Shaping an antibody to a charged loop on a DUF1653 protein

The site posed a problem of mixed chemistry: charged and polar groups, many of them on loops, lay beside hydrophobic side chains. Covering such a surface costs the polar groups their water, so a binder has to offer them other partners. The target was a DUF1653 domain-containing protein from Betaproteobacteria, and the binder was an antibody Fv.

Target sequence: MNTTAKFQAGDQLIHLKSGGLYRVIGLGKIEANLEDVYVYEAMRNQTLWVRPKAEMEDGRFVRQIG

Starting antibody: VH: EVQLVESGGGLVRPGRSLRLSCTVSGFTFSDYRMSWVRQAPGKGLEWISFIRTKADDYTKEYAASVKGRFTISRDDSKNIAYLQMNSLKTEDTAVYYCTRDGGYNDDLPEDLIIDVWGQGTTVTVSS VL: DIQMTQSPSSLSASVGDRVTITCRTSQDIHDDLAWYQQKPGKAPKLLIFDSSKLDTGVPSRFSGSGSGTVFTLTISSLQPEDFAAYYCQQDFRLPWTFGQGTRLEIK

Here is the predicted structure of the unmutated complex.
């Protein structure tokens, strides 16, 4: 469990710019430079995305409540 | 070659309704989120609504100033977006622009910026 | 809502001048900032997106810079066709919001 992460695996998120819905798969690291990343899935088409942790947590995504 | 042509504007009294249409050509309409932006006489620009694509279940967003009074919709088979404006107020007087939301401005495959504007249709709400 | 404030509200300049227009935001919007040009009686036209990227066909005398909360549009050598209104717009979060506009007039 990563207690410093803003989002956890299974969280459903809203991308504020697009209004799109996403689900967090989990956190990981880029092997080459050890950068922390999120792996997340677009709910509309199941595409998997990878984004640096800092960008994922900068307020562009918010947790869907309810 | 991308074209957005608005129609349906006019002079109406407060409390009445109008329906604006935006006929598009030159691109695959069903792939793009569409917005309406308005500009009151001598004023700046105000985004008022968008409607998403079929992939996003045609979900819609509204600015607070119009929520509950305006309804955005689209007919992908006809390449037309609509704005139904009910309970019009004098504050709604503006040029209404249909816009295409798309392009290069996102960290996701849905790069969304307002990249194409129609020429606008004028709505005047006056007693 | 994210407030967008442009400065100056208006300015006068001569053909050949270098001008800079500033847009300040009430919240950090990273680089999700666009600039539009609007000539009298016409629809706005996209100039710059993602703070600094020129839209296709926009002359290279236009440039944008900034991130976070302060952004600039620069025209390096004004041409007669550049006298217009200019608007910034954030697309970081809904509702999309625009600056109040900057009117650039011939001196």
């Amino acid at each position: 469990m990563n207690t410093t992460a803003k989002f956890q695996a299974g969280d459903q998120l809203i991308h504020l710019k697009s209004g799109g819905l996403y689900r967090v798969i989990g956190l990981g690291k880029i092997e080459a430079n050890l950068e922390d990343v999120y792996v997340y899935e677009a709910m509309r088409n199941q595409t998997l995305w990878v984004r640096p942790k800092a960008e994922m947590e900068d307020g562009r995504f918010v947790r869907q409540i309810g | 070659e991308v074209q957005l042509v608005e129609s349906g504007g006019g002079l109406v009294r407060p409390g009445r309704s109008l329906r604006l249409s935006c006929t598009v050509s030159g691109f695959t309409f069903s792939d793009y989120r569409m917005s309406w932006v308005r500009q009151a006489p001598g004023k700046g620009l105000e985004w008022i609504s968008f409607i998403r694509t079929k992939a996003d279940d045609y979900t819609k967003e509204y600015a607070a100033s119009v929520k509950g009074r305006f309804t955005i919709s689209r007919d992908d088979s006809k390449n037309i977006a609509y704005l139904q404006m009910n309970s019009l107020k004098t504050e709604d007087t503006a040029v209404y622009y249909c816009t295409r939301d798309g392009g290069y401005n996102d960290d996701l495959p849905e790069d969304l910026i307002i990249d194409v504007w129609g020429q606008g249709t004028t709505v005047t709400v006056s007693s | 809502d994210i407030q967008m404030t442009q400065s100056p509200s208006s300015l006068s300049a001569s053909v050949g001048d270098r001008v800079t227009i500033t847009c300040r935001t009430s919240q950090d919007i990273h680089d999700d900032l666009a600039w539009y040009q609007q000539k009298p009686g016409k629809a706005p036209k996209l100039l710059i997106f993602d703070s600094s990227k020129l839209d296709t066909g926009v002359p290279s005398r236009f440039s944008g810079s900034g991130s976070g909360t302060v952004f600039t549009l620069t025209i390096s050598s004004l041409q007669p066709e550049d006298f217009a209104a200019y608007y910034c717009q954030q697309d970081f979060r809904l509702p999309w919001t625009f600056g109040q506009g900057t009117r650039l007039e011939i001196k």

Nothing here was measured; both the structures and the outcomes were computed predictions. H: and L: mark the antibody's heavy and light chains, and target residues carry no prefix. Numbering is sequential along each chain and follows no antibody scheme. Each mutant was made from, and compared with, the best design so far, called the parent sequence.

1. The first mutant combined H:Asp107 to Gln and H:Pro109 to Leu in CDR-H3 with L:Trp96 to Thr in CDR-L3. The starting antibody could not be placed reliably on the target, so the old contacts were unknown. The mutant was a poorer predicted binder. Its placement was also uncertain, leaving no structural explanation.

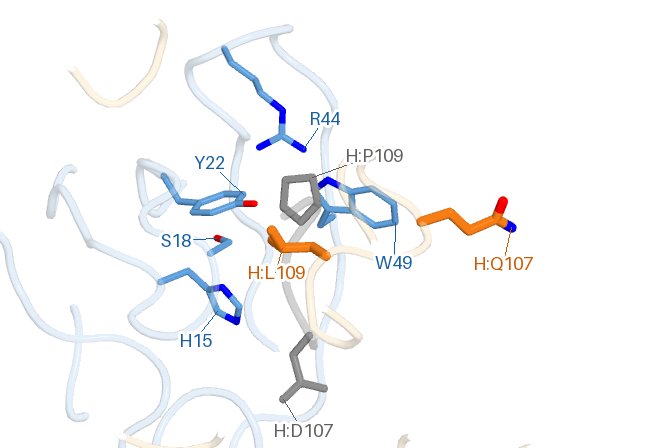
H:Pro109 to Leu and H:Asp107 to Gln are overlaid near Tyr22, Arg44 and Trp49, with old side chains gray, new ones orange and target residues blue. Here and below, any dashes link polar atoms that lie close in one sampled model; only those that persist from model to model count as bonds in the text.

2. Next came H:Asp106 to Pro and H:Glu110 to Asp in CDR-H3, with L:His30 to Leu in CDR-L1, again without known contacts. The set was computed to be favorable and became the parent sequence. A defined complex emerged: H:Asp110 formed salt bridges with Arg51 and Arg60 and hydrogen bonds to His15 and the Lys17 backbone. L:Leu30 lay against Asp58 and Arg60, while H:Pro106 grazed Arg44. The shorter carboxylate may have fitted this basic patch better, although its contribution was not isolated.

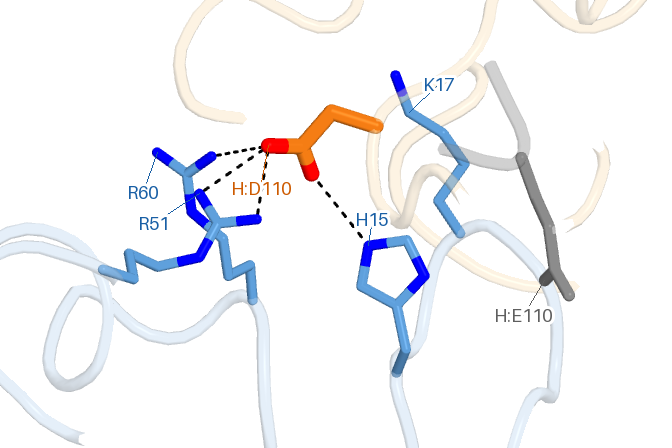
H:Glu110 to Asp is overlaid among His15, Lys17, Arg51 and Arg60.

3. L:Phe92 to Ser removed a CDR-L3 ring from a residue that rested on Leu16, Gly59 and Arg60 and shared a main-chain hydrogen bond with Lys17. The mutation was computed to be unfavorable. The antibody no longer docked convincingly, suggesting that small, polar serine could not replace the ring's broad nonpolar surface.

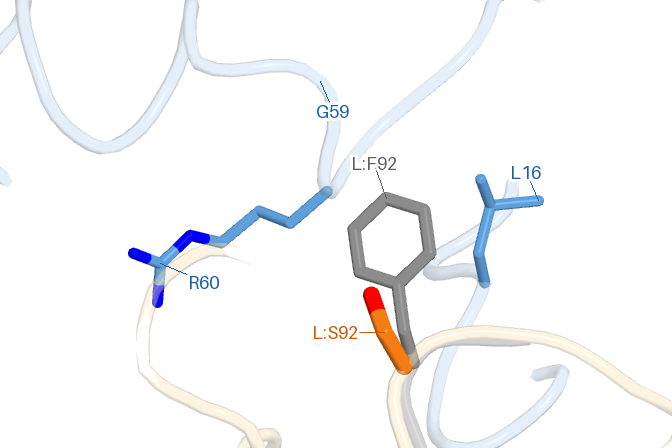
L:Phe92 to Ser is shown beside Leu16, Gly59 and Arg60.

4. H:Ile113 to Thr altered a CDR-H3 residue with no persistent target contact. Predicted binding was essentially unchanged, and the parent sequence stayed. Threonine did not engage the target either, which probably explained the tolerance.

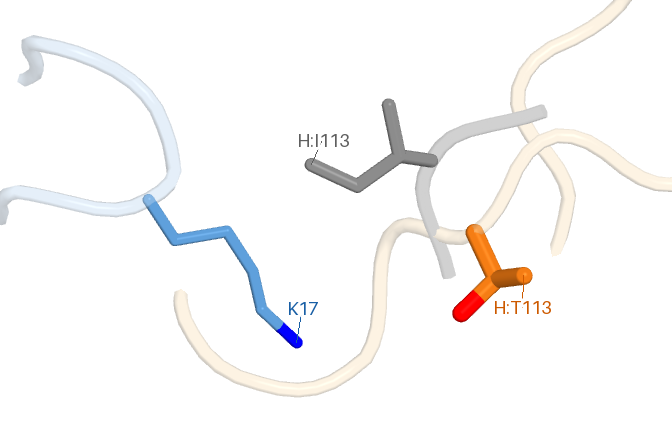
H:Ile113 to Thr is shown with Lys17.

5. This mutant joined H:Asp110 to Glu, L:Leu30 to Tyr and L:Phe92 to Tyr. The aspartate had paired with Arg51 and Arg60, and both light-chain residues had leaned on Arg60. It was a far poorer predicted binder, with no dependable placement. Every side chain grew, so crowding around Arg60 was a plausible cause.

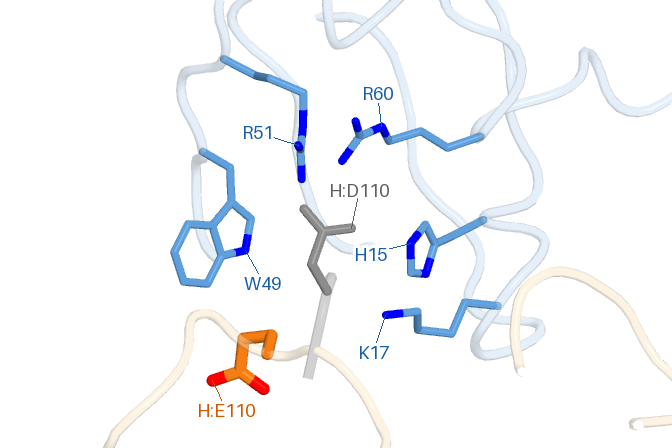
H:Asp110 to Glu is overlaid near His15, Lys17, Arg51 and Arg60.

6. H:Arg52 to Phe in CDR-H2 came with L:Leu30 to Val and L:Leu94 to Pro. The arginine had hydrogen-bonded to the Ser18 backbone, L:Leu30 had covered Asp58 and Arg60, and L:Leu94 had brushed Leu16. The combination was computed to be unfavorable, and the complex became uncertain. Phenylalanine's side chain cannot donate that hydrogen bond, and proline may have distorted CDR-L3.

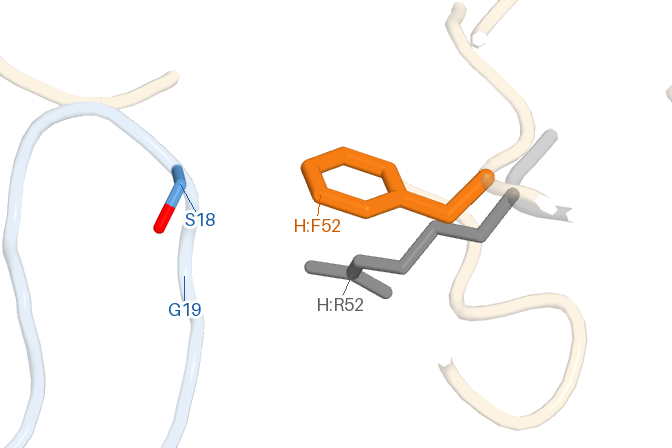
H:Arg52 to Phe is overlaid beside Ser18 and Gly19.

7. H:Arg33 to Trp in CDR-H1 was combined with H:Leu108 to Tyr and L:Arg93 to Glu. The old residues had, respectively, hydrogen-bonded to the Ser18 backbone, contacted Trp49 and contacted Leu16. This was a better predicted binder and was carried forward. H:Trp33 now lay against Ser18, while H:Tyr108 and L:Glu93 kept their predecessors' partners. Larger aromatic surfaces, or less positive charge facing a basic site, may have helped.

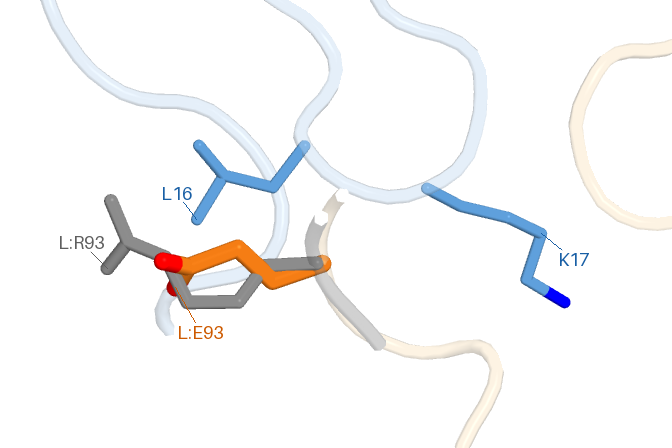
L:Arg93 to Glu is shown beside Leu16 and Lys17.

8. L:Leu30 to Val and L:Phe92 to Met changed the residues that together covered Leu16 and the loop from Asp58 to Arg60. The pair was computed to be strongly unfavorable. No reliable complex remained. Both replacements were nonpolar, so shape apparently mattered as well as hydrophobicity.

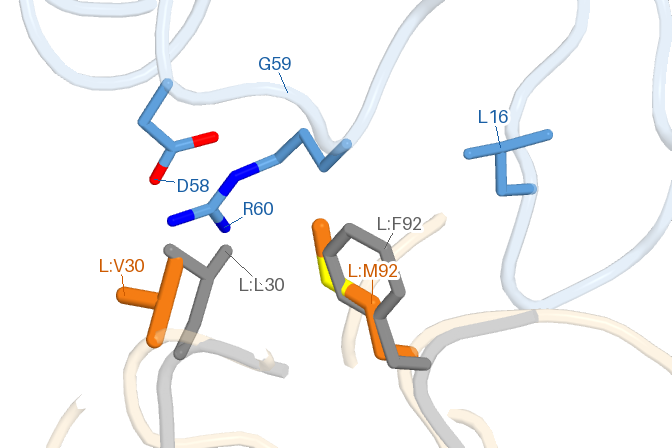
L:Phe92 to Met and L:Leu30 to Val are shown with Leu16, Asp58, Gly59 and Arg60.

9. L:Asp32 to Tyr replaced a CDR-L1 carboxylate that formed a salt bridge with Lys17. This mutation alone gave a much poorer predicted binder, whose position on the target was unresolved. Losing the charge pair, adding a bulky ring, or both could have been responsible.

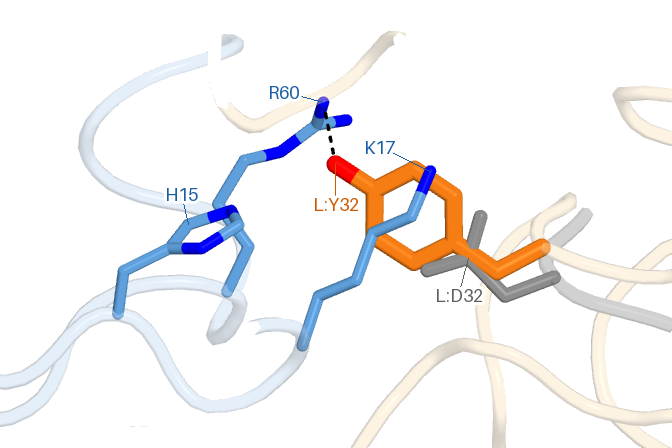
L:Asp32 to Tyr is shown near His15, Lys17 and Arg60.

10. H:Leu112 to Ser accompanied L:Leu30 to Ser and L:Phe92 to Leu. H:Leu112 had rested against Lys17 and Ser18, and the light-chain pair against Leu16 and the Arg60 loop. The set was computed to be highly unfavorable, with no trustworthy docking. Each mutation trimmed nonpolar surface, which probably loosened the fit against these loops.

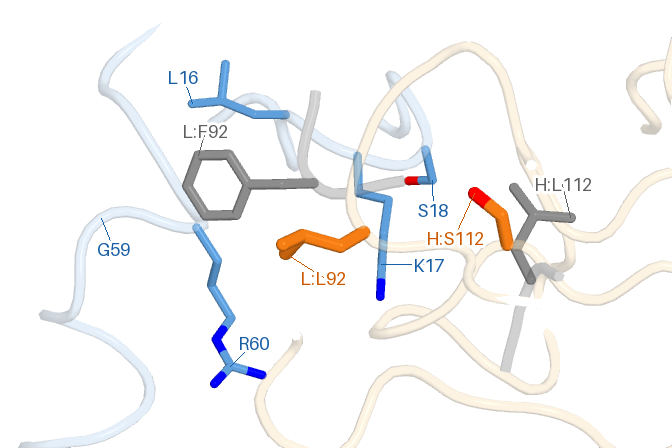
L:Phe92 to Leu and H:Leu112 to Ser are shown with Leu16, Lys17, Ser18 and Arg60.

11. H:Gly103 to Asn added a side chain at a CDR-H3 position without lasting target contact. It was computed to be favorable and entered the parent sequence. The asparagine made no regular contact either, but others in its loop changed partners. H:Tyr108 left Trp49 to lie against Arg51 and hydrogen-bond to Glu55, and H:Asp110 exchanged its hydrogen bonds with His15 and Lys17 for one with Ser18. Replacing a flexible glycine may have favored a different loop conformation.

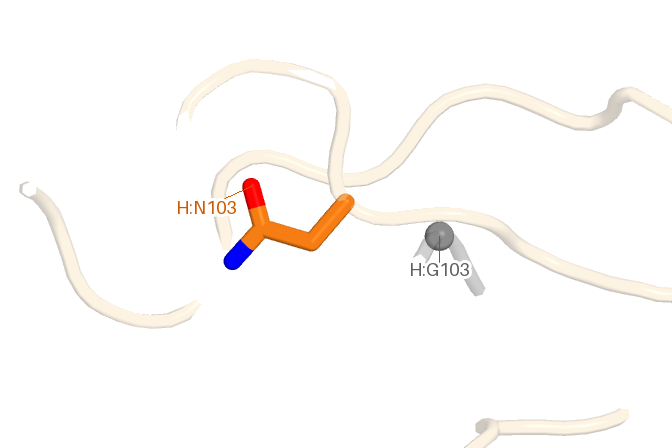
H:Gly103 to Asn is shown with no target residue near enough to draw.

12. H:Arg52 to Ser and H:Asp56 to Leu in CDR-H2 came with L:Leu30 to Val. H:Arg52 had bonded to the Ser18 backbone while sitting near the like charge of Arg44. H:Asp56 had formed a salt bridge with Arg44 and a hydrogen bond with Asn45, and L:Leu30 by now only skimmed Asp58 and Arg60. The mutant was a far poorer predicted binder. H:Ser52 disengaged and H:Pro109 lost Tyr22, although H:Leu56 still touched Arg44 and L:Val30 met Asp58. Packing alone seemed a poor substitute for the lost polar interactions.

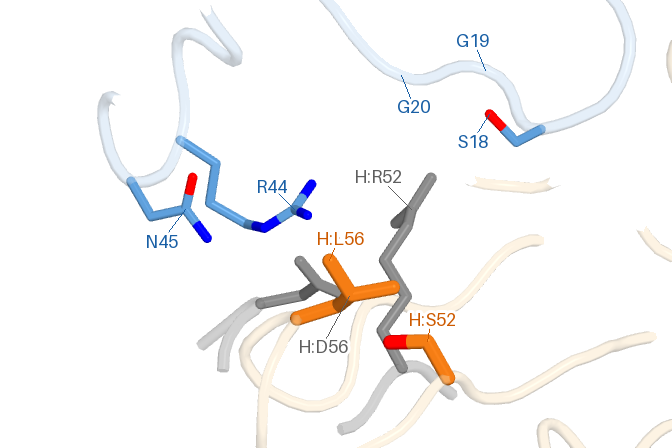
H:Asp56 to Leu and H:Arg52 to Ser are shown near Ser18, Arg44 and Asn45.

13. H:Tyr108 to Val and H:Asp110 to Gln both lay in CDR-H3. The tyrosine had contacted Arg51, Pro52 and Glu55, while the aspartate at this stage hydrogen-bonded to Ser18 and Tyr22 and paired with Arg44. The mutations were computed to be very unfavorable. H:Val108 made no stable contact, and H:Gln110 merely grazed His15. Valine probably lacked the reach, and glutamine the charge, though their effects were not separated.

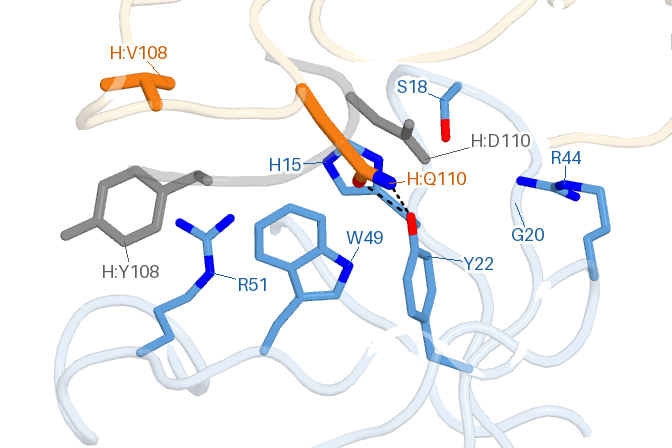
H:Asp110 to Gln and H:Tyr108 to Val are shown with His15, Ser18, Tyr22, Arg44 and Arg51.

14. H:Arg52 to Lys kept the positive charge of the residue that bonded to the Ser18 backbone near Arg44. The result was a poorer predicted binder. Lysine preserved that bond and H:Leu112 settled against Lys17, but H:Tyr108 lost Arg51 and H:Asp110 lost its salt bridge with Arg44. Arginine's flat guanidinium group may have organized the surrounding interface in a way that charge alone could not.

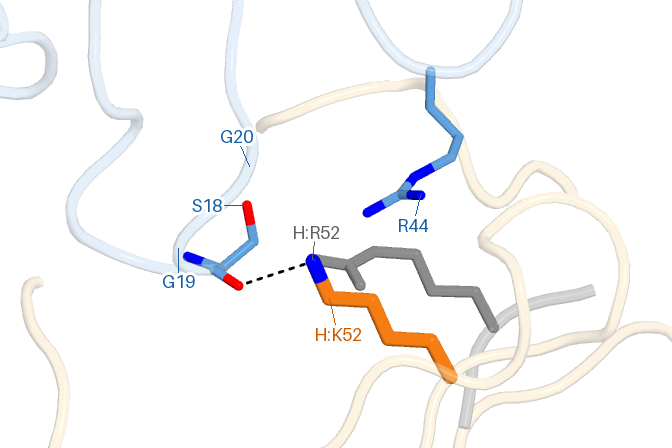
H:Arg52 to Lys is shown beside Ser18, Gly19, Gly20 and Arg44.

15. This mutant carried L:Leu30 to Lys, L:Asp32 to Tyr and L:Phe92 to Val. The leucine had skimmed the Arg60 loop, the aspartate had paired with Lys17, and the ring had covered Leu16, Gly59 and Arg60. It was computed to be strongly unfavorable. L:Lys30 lay along the Arg60 loop and L:Tyr32 met His15 and Lys17, but L:Val92 fell out of contact. The antibody shifted, gaining CDR-H3 contacts with Trp49 and Asn45 while losing CDR-H1 and CDR-H2 contacts with Ser18 and Arg44. The new contacts apparently did not repay the loss of the ring and the salt bridge.

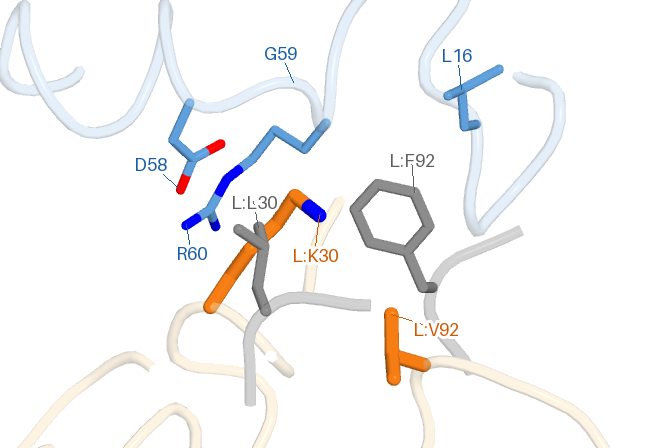
L:Leu30 to Lys and L:Phe92 to Val are shown with Leu16, Asp58, Gly59 and Arg60.

16. H:Leu112 to Val was paired with L:Asp31 to Thr in CDR-L1. The leucine had lightly touched Lys17, and the aspartate had no consistent target partner. The mutant was a better predicted binder and became the parent sequence. Valine still only brushed Lys17, and threonine found no partner. Elsewhere, H:Arg52 added a hydrogen bond to Ser18, while H:Tyr108 lost its bond to Glu55 and H:Asp111 its salt bridge with Lys17. These exchanges did not clearly explain the gain.

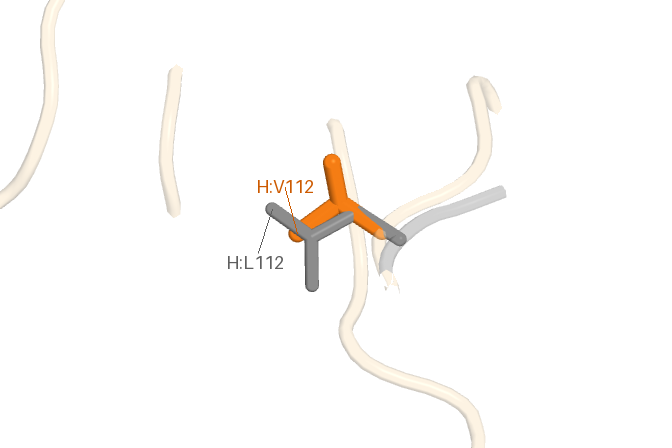
H:Leu112 to Val is shown with no target residue within drawing range.

That mutant was the best design overall, and a far better predicted binder than the start, with a confidently modelled interface. It had acquired H:Trp33, H:Asn103, H:Pro106, H:Tyr108, H:Asp110, H:Val112, L:Leu30, L:Thr31 and L:Glu93.

Final antibody: VH: EVQLVESGGGLVRPGRSLRLSCTVSGFTFSDYWMSWVRQAPGKGLEWISFIRTKADDYTKEYAASVKGRFTISRDDSKNIAYLQMNSLKTEDTAVYYCTRDGNYNPDYPDDVIIDVWGQGTTVTVSS VL: DIQMTQSPSSLSASVGDRVTITCRTSQDILTDLAWYQQKPGKAPKLLIFDSSKLDTGVPSRFSGSGSGTVFTLTISSLQPEDFAAYYCQQDFELPWTFGQGTRLEIK

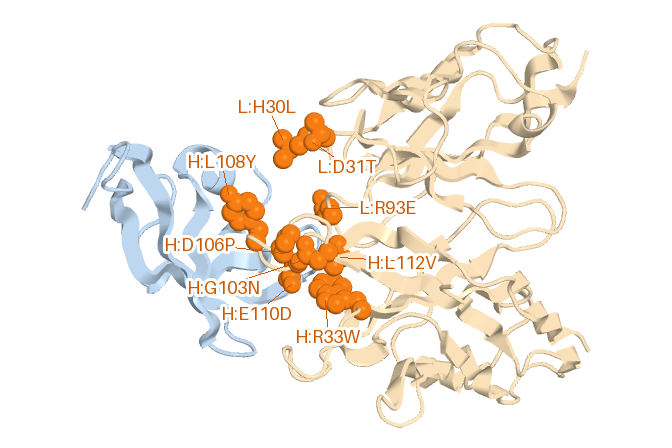
The final complex is shown with the target pale blue, the antibody pale orange and the side chains that differ from the start as orange spheres.

What did this target want? The predictions favored a binder that enclosed the loop from Leu16 to Ser18. On the light chain, this meant a phenylalanine at L:92 spanning Leu16, Gly59 and Arg60, with hydrogen bonds to the target's backbone from L:Phe92, L:Leu94 and L:Trp96. Lys17 took an acidic partner, L:Asp32 in earlier models and L:Asp91 in the final one. On the heavy chain, the rings of H:Trp33 and H:Phe50 lay against Ser18, and H:Arg52 supplied hydrogen bonds to it.

Around that core, the predictions favored aspartates at H:56 and H:110 facing Arg44, a tyrosine at H:108 against Arg51 and Pro52, and a proline at H:109 against Tyr22 and Trp49, although these positions were only tested in combinations. Asparagine was preferred to glycine at H:103, away from direct contact.

The clearest things to avoid, each tested alone, were serine at L:92, tyrosine at L:32 and lysine at H:52. Every mutant that replaced L:Phe92 or L:Leu30 was also a poorer predicted binder, but the leucine was never changed alone and was not among the final contacts, so the case for keeping it was weaker than the case for the ring.